# Mutating a nanobody against peptidyl-tRNA hydrolase

A lone histidine sits in a loop, beside an arginine, at a mostly helical site on peptidyl-tRNA hydrolase from Spongospora subterranea. This enzyme is our target, and the binder is a 113-residue nanobody.

Target sequence: MQSQWHMYSSRRCSSRYQNTSTKKSRFAAELTVIIAVGIAIMDWGNPGVLASIGICSAIFGFYLGRFQQGSAMNALKIAGNVARQRSVRHQMCLLVRKDLKMGKGKQAAQCAHATLGAYRRAVRLYPEAVWAWETFGQAKIAVQVENEQEMMEVKAQAEAAGICTYVVEDAGRTQVEPGSRTVMAVGPAEKTLVDSITRHLKLL

Starting binder: EVQLVESGGGVVQPGGSLRLSCVASRIISPDSNIAWYRQTPGNQRDWLATITSIGLPLYADSVKGRFTVSRDNAKNTVYLQMNSLRPEDTALYYCRDYLTKYWGQGTLVTVSS

Predicted structure:
Amino acid sequence: MQSQWHMYSSRRCSSRYQNTSTKKSRFAAELTVIIAVGIAIMDWGNPGVLASIGICSAIFGFYLGRFQQGSAMNALKIAGNVARQRSVRHQMCLLVRKDLKMGKGKQAAQCAHATLGAYRRAVRLYPEAVWAWETFGQAKIAVQVENEQEMMEVKAQAEAAGICTYVVEDAGRTQVEPGSRTVMAVGPAEKTLVDSITRHLKLL
Amino acid sequence: EVQLVESGGGVVQPGGSLRLSCVASRIISPDSNIAWYRQTPGNQRDWLATITSIGLPLYADSVKGRFTVSRDNAKNTVYLQMNSLRPEDTALYYCRDYLTKYWGQGTLVTVSS
């Protein structure tokens, strides 16, 4: 069940995203966002940046003339959000159950599962935050929680704050009981927001 | 040593309101989250609401829309305004300072006809 859930969710989300009934509209919006993000991360001292601005401006003008003001306004709003997100550090926090007494290798593997699971969810739900987080090297911290209740309380608080979470449930092949909630990822999201929910926890 | 003192509990009819206060013996760090919990006999403490260090209030689904958490740094006090109280809200209410990890003593809220 767990492997079916994991693979199925990933495959289904990717498929749905690509197969929407507004394919033409989504393609234009995605292209505009890619261009705007490219501008936002460009080295403005590079001569090639000026040429790129010219090309992007021409593409943007073309879409304004073809796809109505609504699409262009959405693209501009998305670009503004990405530029703002780029200027703010983003972070992911990994909460590790210390009461399970996992060995270092198991902890590392569970953190990797949590990172991947949270990333796959966040790419779909919070793409601007993922982009900003990746821009700064996918910053991560690992902290410890004393028990499952503490982890679930942080999960509830993160969800109330609108932050992506992902809980790893171990299959029980080594060291822990089957279905154990071993590690939870919080984020990626703005560092100050993630910290505000997790800073009371000790570093791992 | 920091102590937290809850007050404002009492007996109230269903649909009524109470305001709980949480006062610390020392100034609460501006970096600290303060949370409210409740506990019924034989059960674990349930998280209800948090006022984060950045001023963001967070609520459990069970109390969202009925409870409001707020912080008055000048009075070194955190409040929990509880409206539209129900019999199932009967519990011992605690505040917790997440930075120091200390719990308060608790204040009893009884909602009954």
């Amino acid at each position: 069940m767990q492997s079916q859930w994991h693979m199925y969710s990933s495959r289904r989300c990717s498929s749905r995203y690509q197969n929407t009934s507004t394919k033409k509209s989504r393609f234009a919006a995605e292209l505009t966002v890619i261009i705007a993000v490219g501008i936002a991360i460009m080295d403005w001292g590079n001569p090639g940046v000026l040429a790129s601005i010219g090309i992007c401006s021409a593409i943007f003008g073309f879409y304004l003339g073809r796809f109505q003001q609504g699409s262009a306004m959405n693209a501009l709003k998305i670009a503004g959000n990405v530029a703002r997100q780029r200027s703010v550090r983003h972070q992911m926090c990994l909460l590790v159950r210390k009461d399970l007494k996992m060995g270092k290798g198991k902890q590392a593997a569970q953190c990797a599962h949590a990172t991947l699971g949270a990333y796959r969810r966040a790419v779909r739900l919070y793409p601007e935050a993922v982009w900003a987080w990746e821009t700064f090297g996918q910053a991560k911290i690992a902290v410890q929680v004393e028990n499952e209740q503490e982890m679930m309380e942080v999960k509830a608080q993160a969800e109330a704050a609108g932050i992506c979470t992902y809980v790893v449930e171990d299959a029980g092949r080594t060291q822990v009981e089957p279905g154990s909630r071993t590690v939870m990822a919080v984020g990626p999201a703005e560092k100050t927001l993630v910290d505000s929910i997790t800073r009371h926890l000790k570093l791992l | 040593e920091v102590q937290l003192v809850e007050s404002g509990g009492g007996v109230v009819q269903p649909g009524g309101s109470l305001r709980l206060s949480c006062v610390a013996s020392r100034i609460i760090s501006p970096d600290s989250n303060i949370a409210w919990y409740r506990q019924t006999p034989g059960n674990q403490r349930d998280w209800l609401a948090t006022i984060t260090s950045i001023g963001l209030p967070l609520y459990a689904d069970s109390v969202k829309g009925r409870f409001t958490v707020s912080r008055d740094n000048a009075k070194n006090t955190v409040y929990l305004q509880m409206n539209s109280l129900r019999p199932e809200d009967t519990a011992l209410y605690y505040c917790r300072d997440y930075l120091t990890k200390y719990w308060g003593q608790g204040t009893l809220v009884t909602v009954s006809s």

Every structure and effect here comes from comparing computed models, not from measurement. Numbering runs sequentially along each chain rather than by an antibody scheme. Each variant mutates the template, meaning the best binder so far.

## N33->M, I34->M, L99->P

In the binder's CDR1 loop, N33 hydrogen-bonds to the backbone of target S196. Its neighbour I34 and CDR3's L99 make no steady contact. What affinity change is expected?

Result: A large predicted decrease. The binder docks differently, with M33 on target P127 and W131, and P99 also on W131. No single mutation can be blamed.

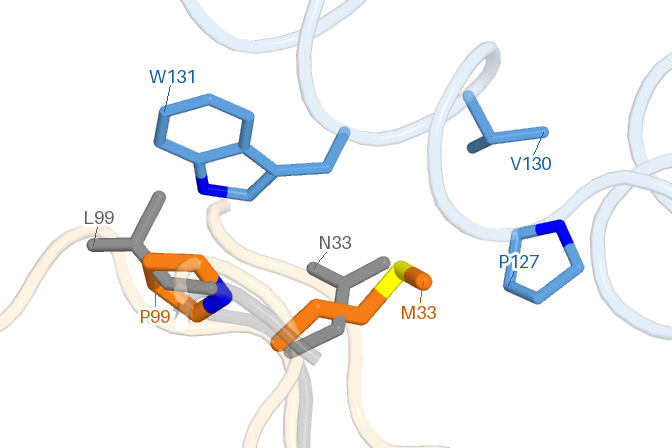
N33->M and L99->P near target P127 and W131, with the old binder laid onto the new pose (old side chains gray, new orange, target residues blue). Throughout, dashed lines are the polar contacts of just the one model drawn; the text counts only contacts that most of the models share.

## D31->Q, N33->Q, T52->M

Binder D31 forms a salt bridge with target R199, N33 bonds to target S196, and CDR2's T52 grazes that serine. Is this variant a better binder?

Result: No, it is predicted to be far poorer. No reliable pose emerges, perhaps partly because neutral glutamine cannot keep the salt bridge.

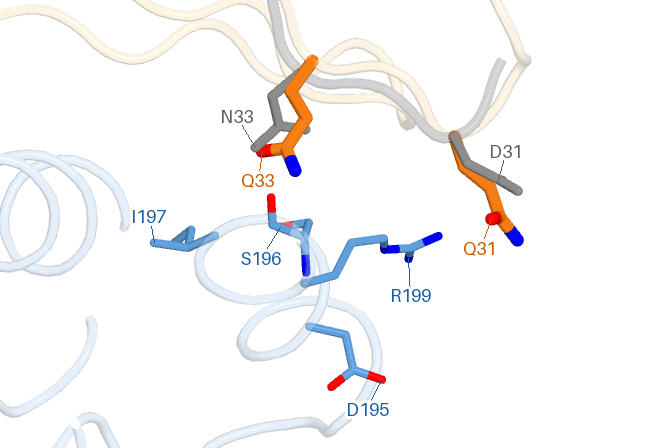
N33->Q and D31->Q on the template's pose, near target S196 and R199.

## N33->Y, I54->V, Y59->N

Binder N33 and CDR2's I54 both meet target S196, while Y59 brushes target A160. How would you characterise the effect?

Result: Unfavourable, as predicted binding suffers greatly. The binder finds no convincing placement. Tyrosine may be too bulky at position 33.

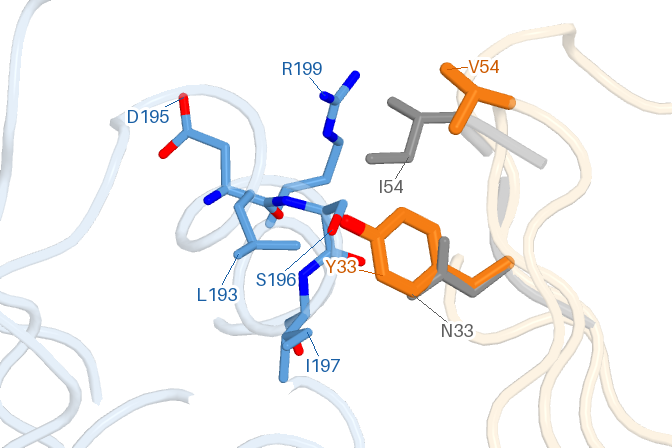
N33->Y and I54->V on the template's pose, near target S196 and I197.

## N33->M, G55->D, Y98->L

Binder N33 bonds to target S196, and G55 has no steady partner. CDR3's Y98 hydrogen-bonds to target Q157 and rests against the histidine, H200. Would this variant lose grip?

Result: No, its predicted grip tightens, and it becomes the template. M33 packs against target I197 and H200, L98 meets H200, and D55 stays unpartnered. Binder D31, T52 and I54 gain packing on target R199, S196 and T192 respectively, while framework R45 loses its backbone hydrogen bond to target Q149. Nonpolar packing around the histidine plausibly outweighs the lost bonds, though the credit belongs to the whole set.

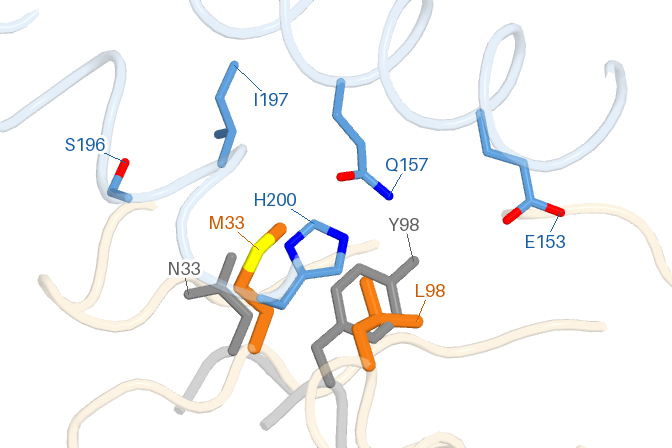
N33->M and Y98->L near target Q157, I197 and H200.

## I34->M, S53->D, L99->P

Binder I34 has no steady contact, CDR2's S53 skims target S196, and L99 now leans on target H200. Is this change favourable?

Result: No, it is predicted to be strongly unfavourable. Without a dependable pose, contacts cannot explain why.

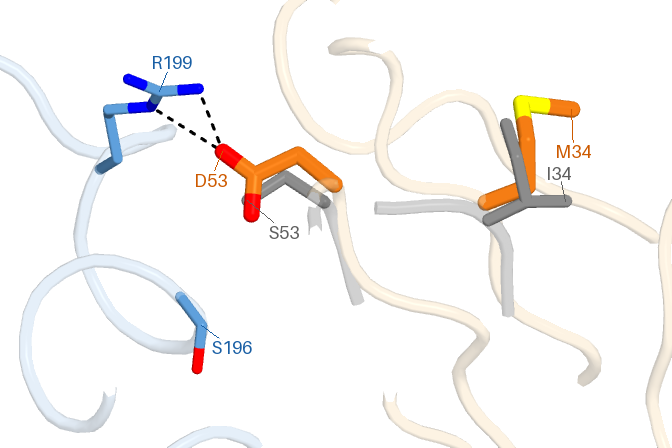
S53->D and I34->M, with target S196 and R199.

## I54->H, Y59->S, L99->N

Binder I54 lies against target T192 and S196, Y59 brushes A160, and L99 meets H200. What should happen to affinity?

Result: A large computed decrease. The pose shifts: H54 keeps only S196, S59 and N99 just graze their partners, and binder D31 loses target R199. Trading nonpolar packing for polar groups may unseat the loops.

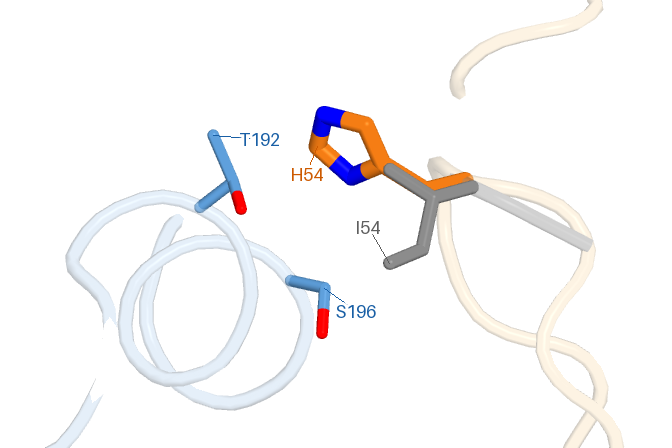
I54->H beside target T192 and S196.

## S53->R, I54->V, K101->F

Binder S53 skims target S196, I54 covers T192 and S196, and CDR3's K101 forms salt bridges with target E146 and E150. Does this variant beat the template?

Result: No, it is a far poorer binder in the model. Its placement is uncertain. Phenylalanine cannot pair with the glutamates, and R53 may repel target R199.

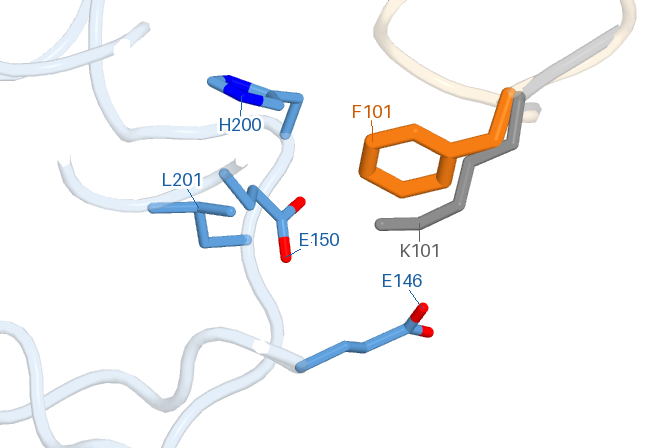
K101->F on the template's pose, near target E146 and E150.

## T50->R, L58->F, L99->I

In CDR2, T50 hydrogen-bonds to target Q157, and L58 lies across Q157, A160 and A161. Binder L99 touches target H200. What is the effect on binding?

Result: Unfavourable, with predicted binding suffering badly. The binder relocates. R50 reaches target E190, L193 and the backbone of A161 and G162, while F58 meets Y126 and A129, and I99 meets T192. The larger side chains probably crowd the original helix face.

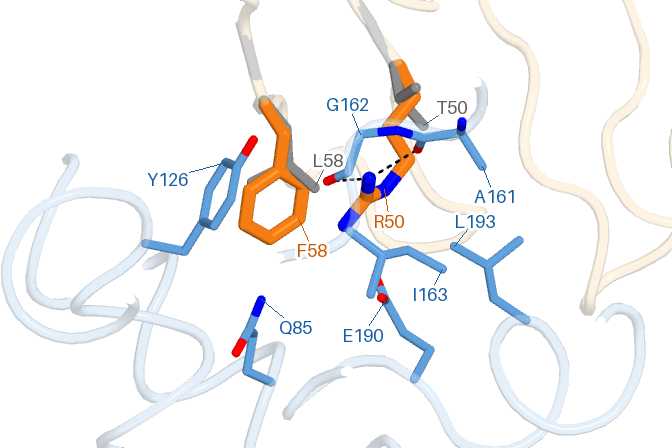
L58->F and T50->R near target Y126 and E190, with the old binder laid onto the new pose.

## D31->W, L58->Y, L98->V

Binder D31 pairs with target R199, L58 covers Q157 and the two alanines, and L98 touches H200. Would the grip weaken?

Result: Yes, the modelled grip loosens sharply. No trustworthy pose appears. The aromatic rings may fit poorly, and valine may fall short of the histidine.

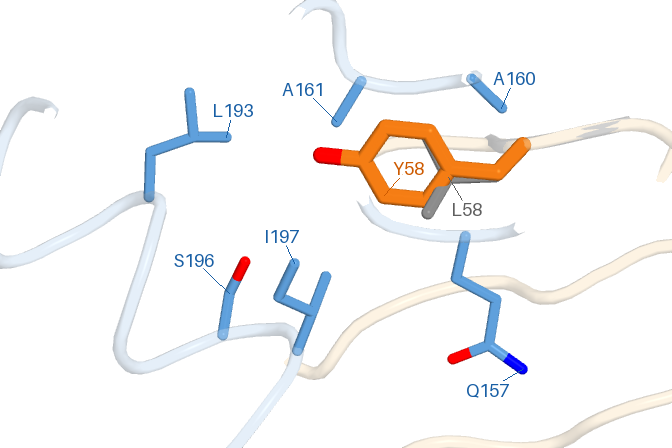
L58->Y on the template's pose, near target Q157, A160 and A161.

## M33->D, I34->M, P57->G

Binder M33 nestles against target I197 and H200, while I34 and CDR2's P57 lack steady contacts. Could you say whether this is favourable?

Result: No, the prediction is very unfavourable. The pose is unresolved. Burying a charge where methionine packs is a likely cost.

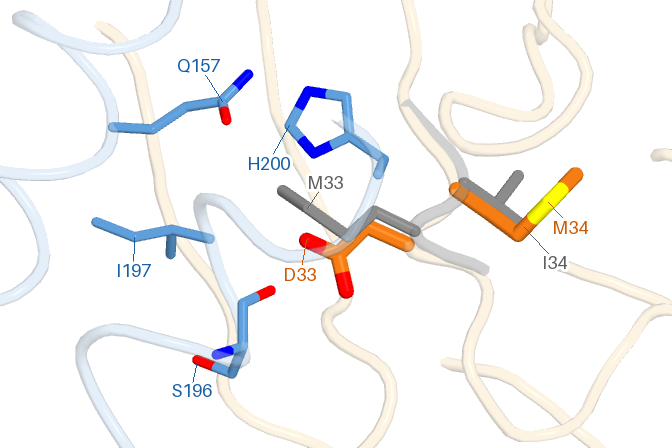
M33->D and I34->M on the template's pose, with target I197 and H200.

## L58->S, L99->T, K101->H

Binder L58 covers target Q157, A160 and A161, L99 meets H200, and K101 pairs with E146 and E150. Which way should affinity move?

Result: Steeply down, by prediction. The model settles on no clear pose. Smaller polar residues probably give up packing, and mostly neutral histidine replaces lysine poorly.

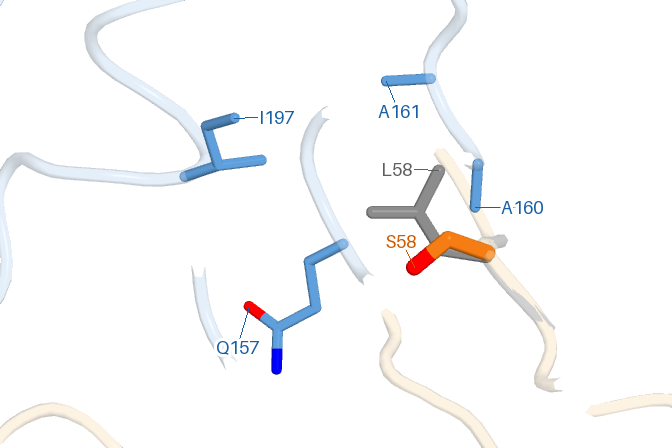
L58->S on the template's pose, near target Q157, A160 and A161.

## I54->P, L56->Y, K101->R

Binder I54 rests on target T192 and S196, L56 grazes A161 and L193, and K101 bridges the glutamates. Is this the better binder?

Result: No, it is expected to be much poorer. No firm pose results. Arginine keeps the charge, so its shape or the altered CDR2 may be responsible.

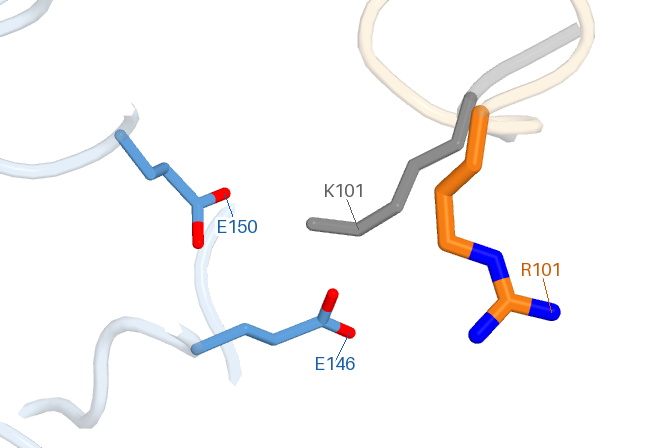
K101->R on the template's pose, near target E146 and E150.

## D31->R, M33->P, I54->G

Binder D31 pairs with target R199, M33 contacts I197 and H200, and I54 contacts T192 and S196. How does binding respond?

Result: Unfavourably, with a large predicted loss. P33 still touches target H200 and binder L58 gains I197, but R31 and G54 have no steady partners. Losing the salt bridge and packing together may explain it.

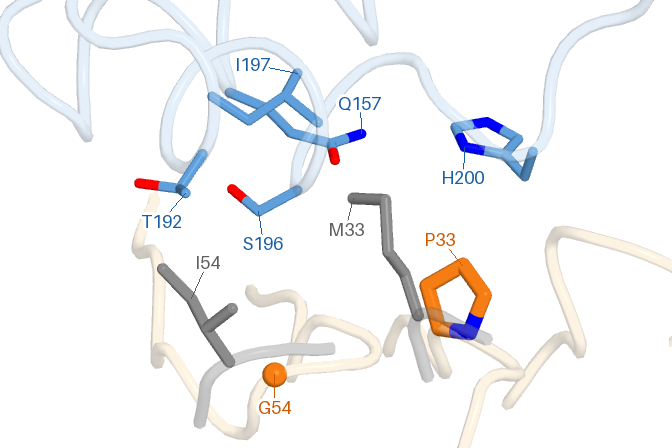
M33->P and I54->G near target T192, S196 and H200.

## M33->Y, L99->F, K101->R

Binder M33 and L99 both touch target H200, M33 also reaches I197, and K101 holds the glutamates. Would this variant lose its hold?

Result: Yes, its computed hold loosens greatly. The binder cannot be placed reliably, possibly because two aromatic rings overcrowd the histidine.

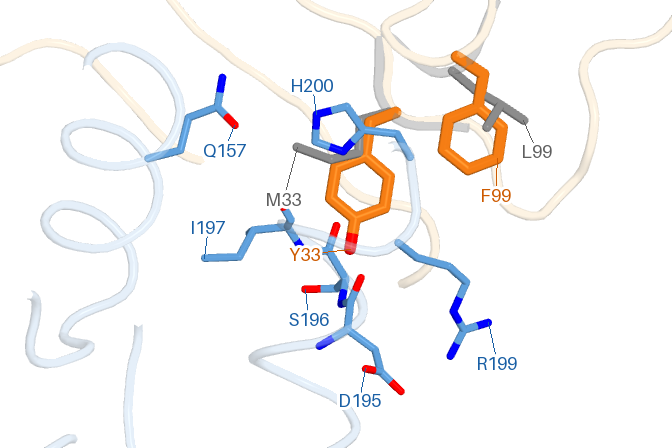
M33->Y and L99->F on the template's pose, near target I197 and H200.

## D31->R, S53->D, L99->P

Binder D31 packs and pairs with target R199, S53 skims S196, and L99 leans on H200. Is this a favourable change?

Result: Yes, it is predicted to be favourable, and it becomes the template. D53 takes over the salt bridge to target R199, while R31 makes no steady contact. P99 keeps target H200, and M33 loses I197.

The earlier variant with S53->D and L99->P retains D31 and carries I34->M. Its poor showing may reflect two aspartates repelling each other near one arginine, or a cost of M34.

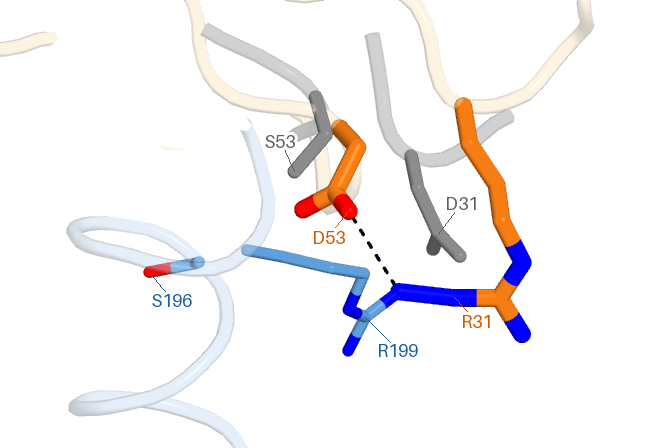
S53->D and D31->R, with target S196 and R199.

## M33->N, D53->S, L98->Y

These mutations restore starting residues. Binder M33 sits against target S196 and H200, D53 pairs with R199, and L98 touches H200. What affinity change do you expect?

Result: A large predicted decrease. N33 and Y98 regain their hydrogen bonds, R31 makes a backbone hydrogen bond to target R199, and L58 gains I197. However, S53 only grazes S196 and R199, and binder K101 loses target E150. The hydrogen bonds apparently cannot repay the lost salt bridges and methionine packing.

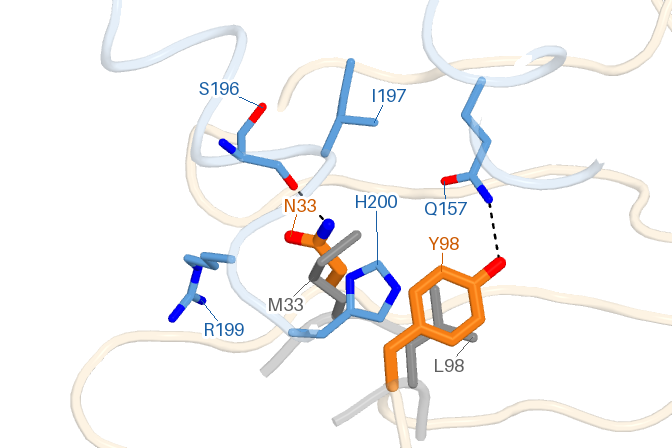
M33->N and L98->Y near target Q157, S196 and H200.

## What this target wants

The best design carries D31->R, N33->M, S53->D, G55->D, Y98->L and L99->P. It is predicted to bind far better than the start, with a confidently modelled interface.

Final binder: EVQLVESGGGVVQPGGSLRLSCVASRIISPRSMIAWYRQTPGNQRDWLATITDIDLPLYADSVKGRFTVSRDNAKNTVYLQMNSLRPEDTALYYCRDLPTKYWGQGTLVTVSS

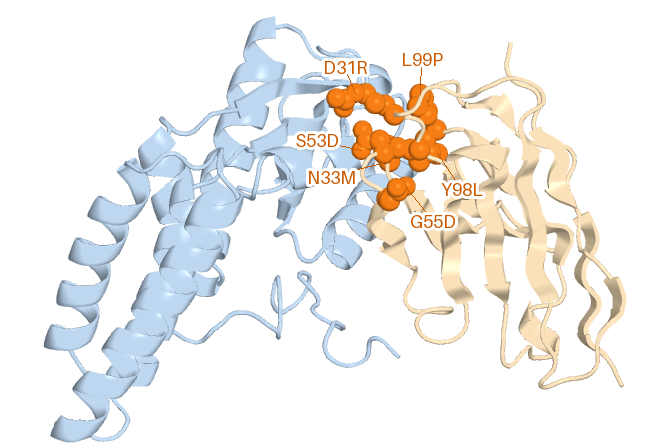
The final complex, with the target pale blue, the binder pale orange and mutated side chains as orange spheres.

The predictions favour nonpolar, non-aromatic side chains around target H200, supplied by binder M33, L98 and P99. They also favour complementary charges: one aspartate for target R199, at position 53 in the best design, and K101 for target E146 and E150.

Along the target's E153 to A161 helix, the favoured designs keep small, hydrogen-bonding T50 and nonpolar L58, plus framework Y37 and W47, which no variant tests. Binder T52 and I54 cover target S196.

The predictions disfavour sets that put aromatic rings at binder positions 33 or 58, place polar groups at packing positions, replace I54 or K101, or leave target R199 without an acidic partner. Because mutations always arrive together here, each preference is an inference from combinations.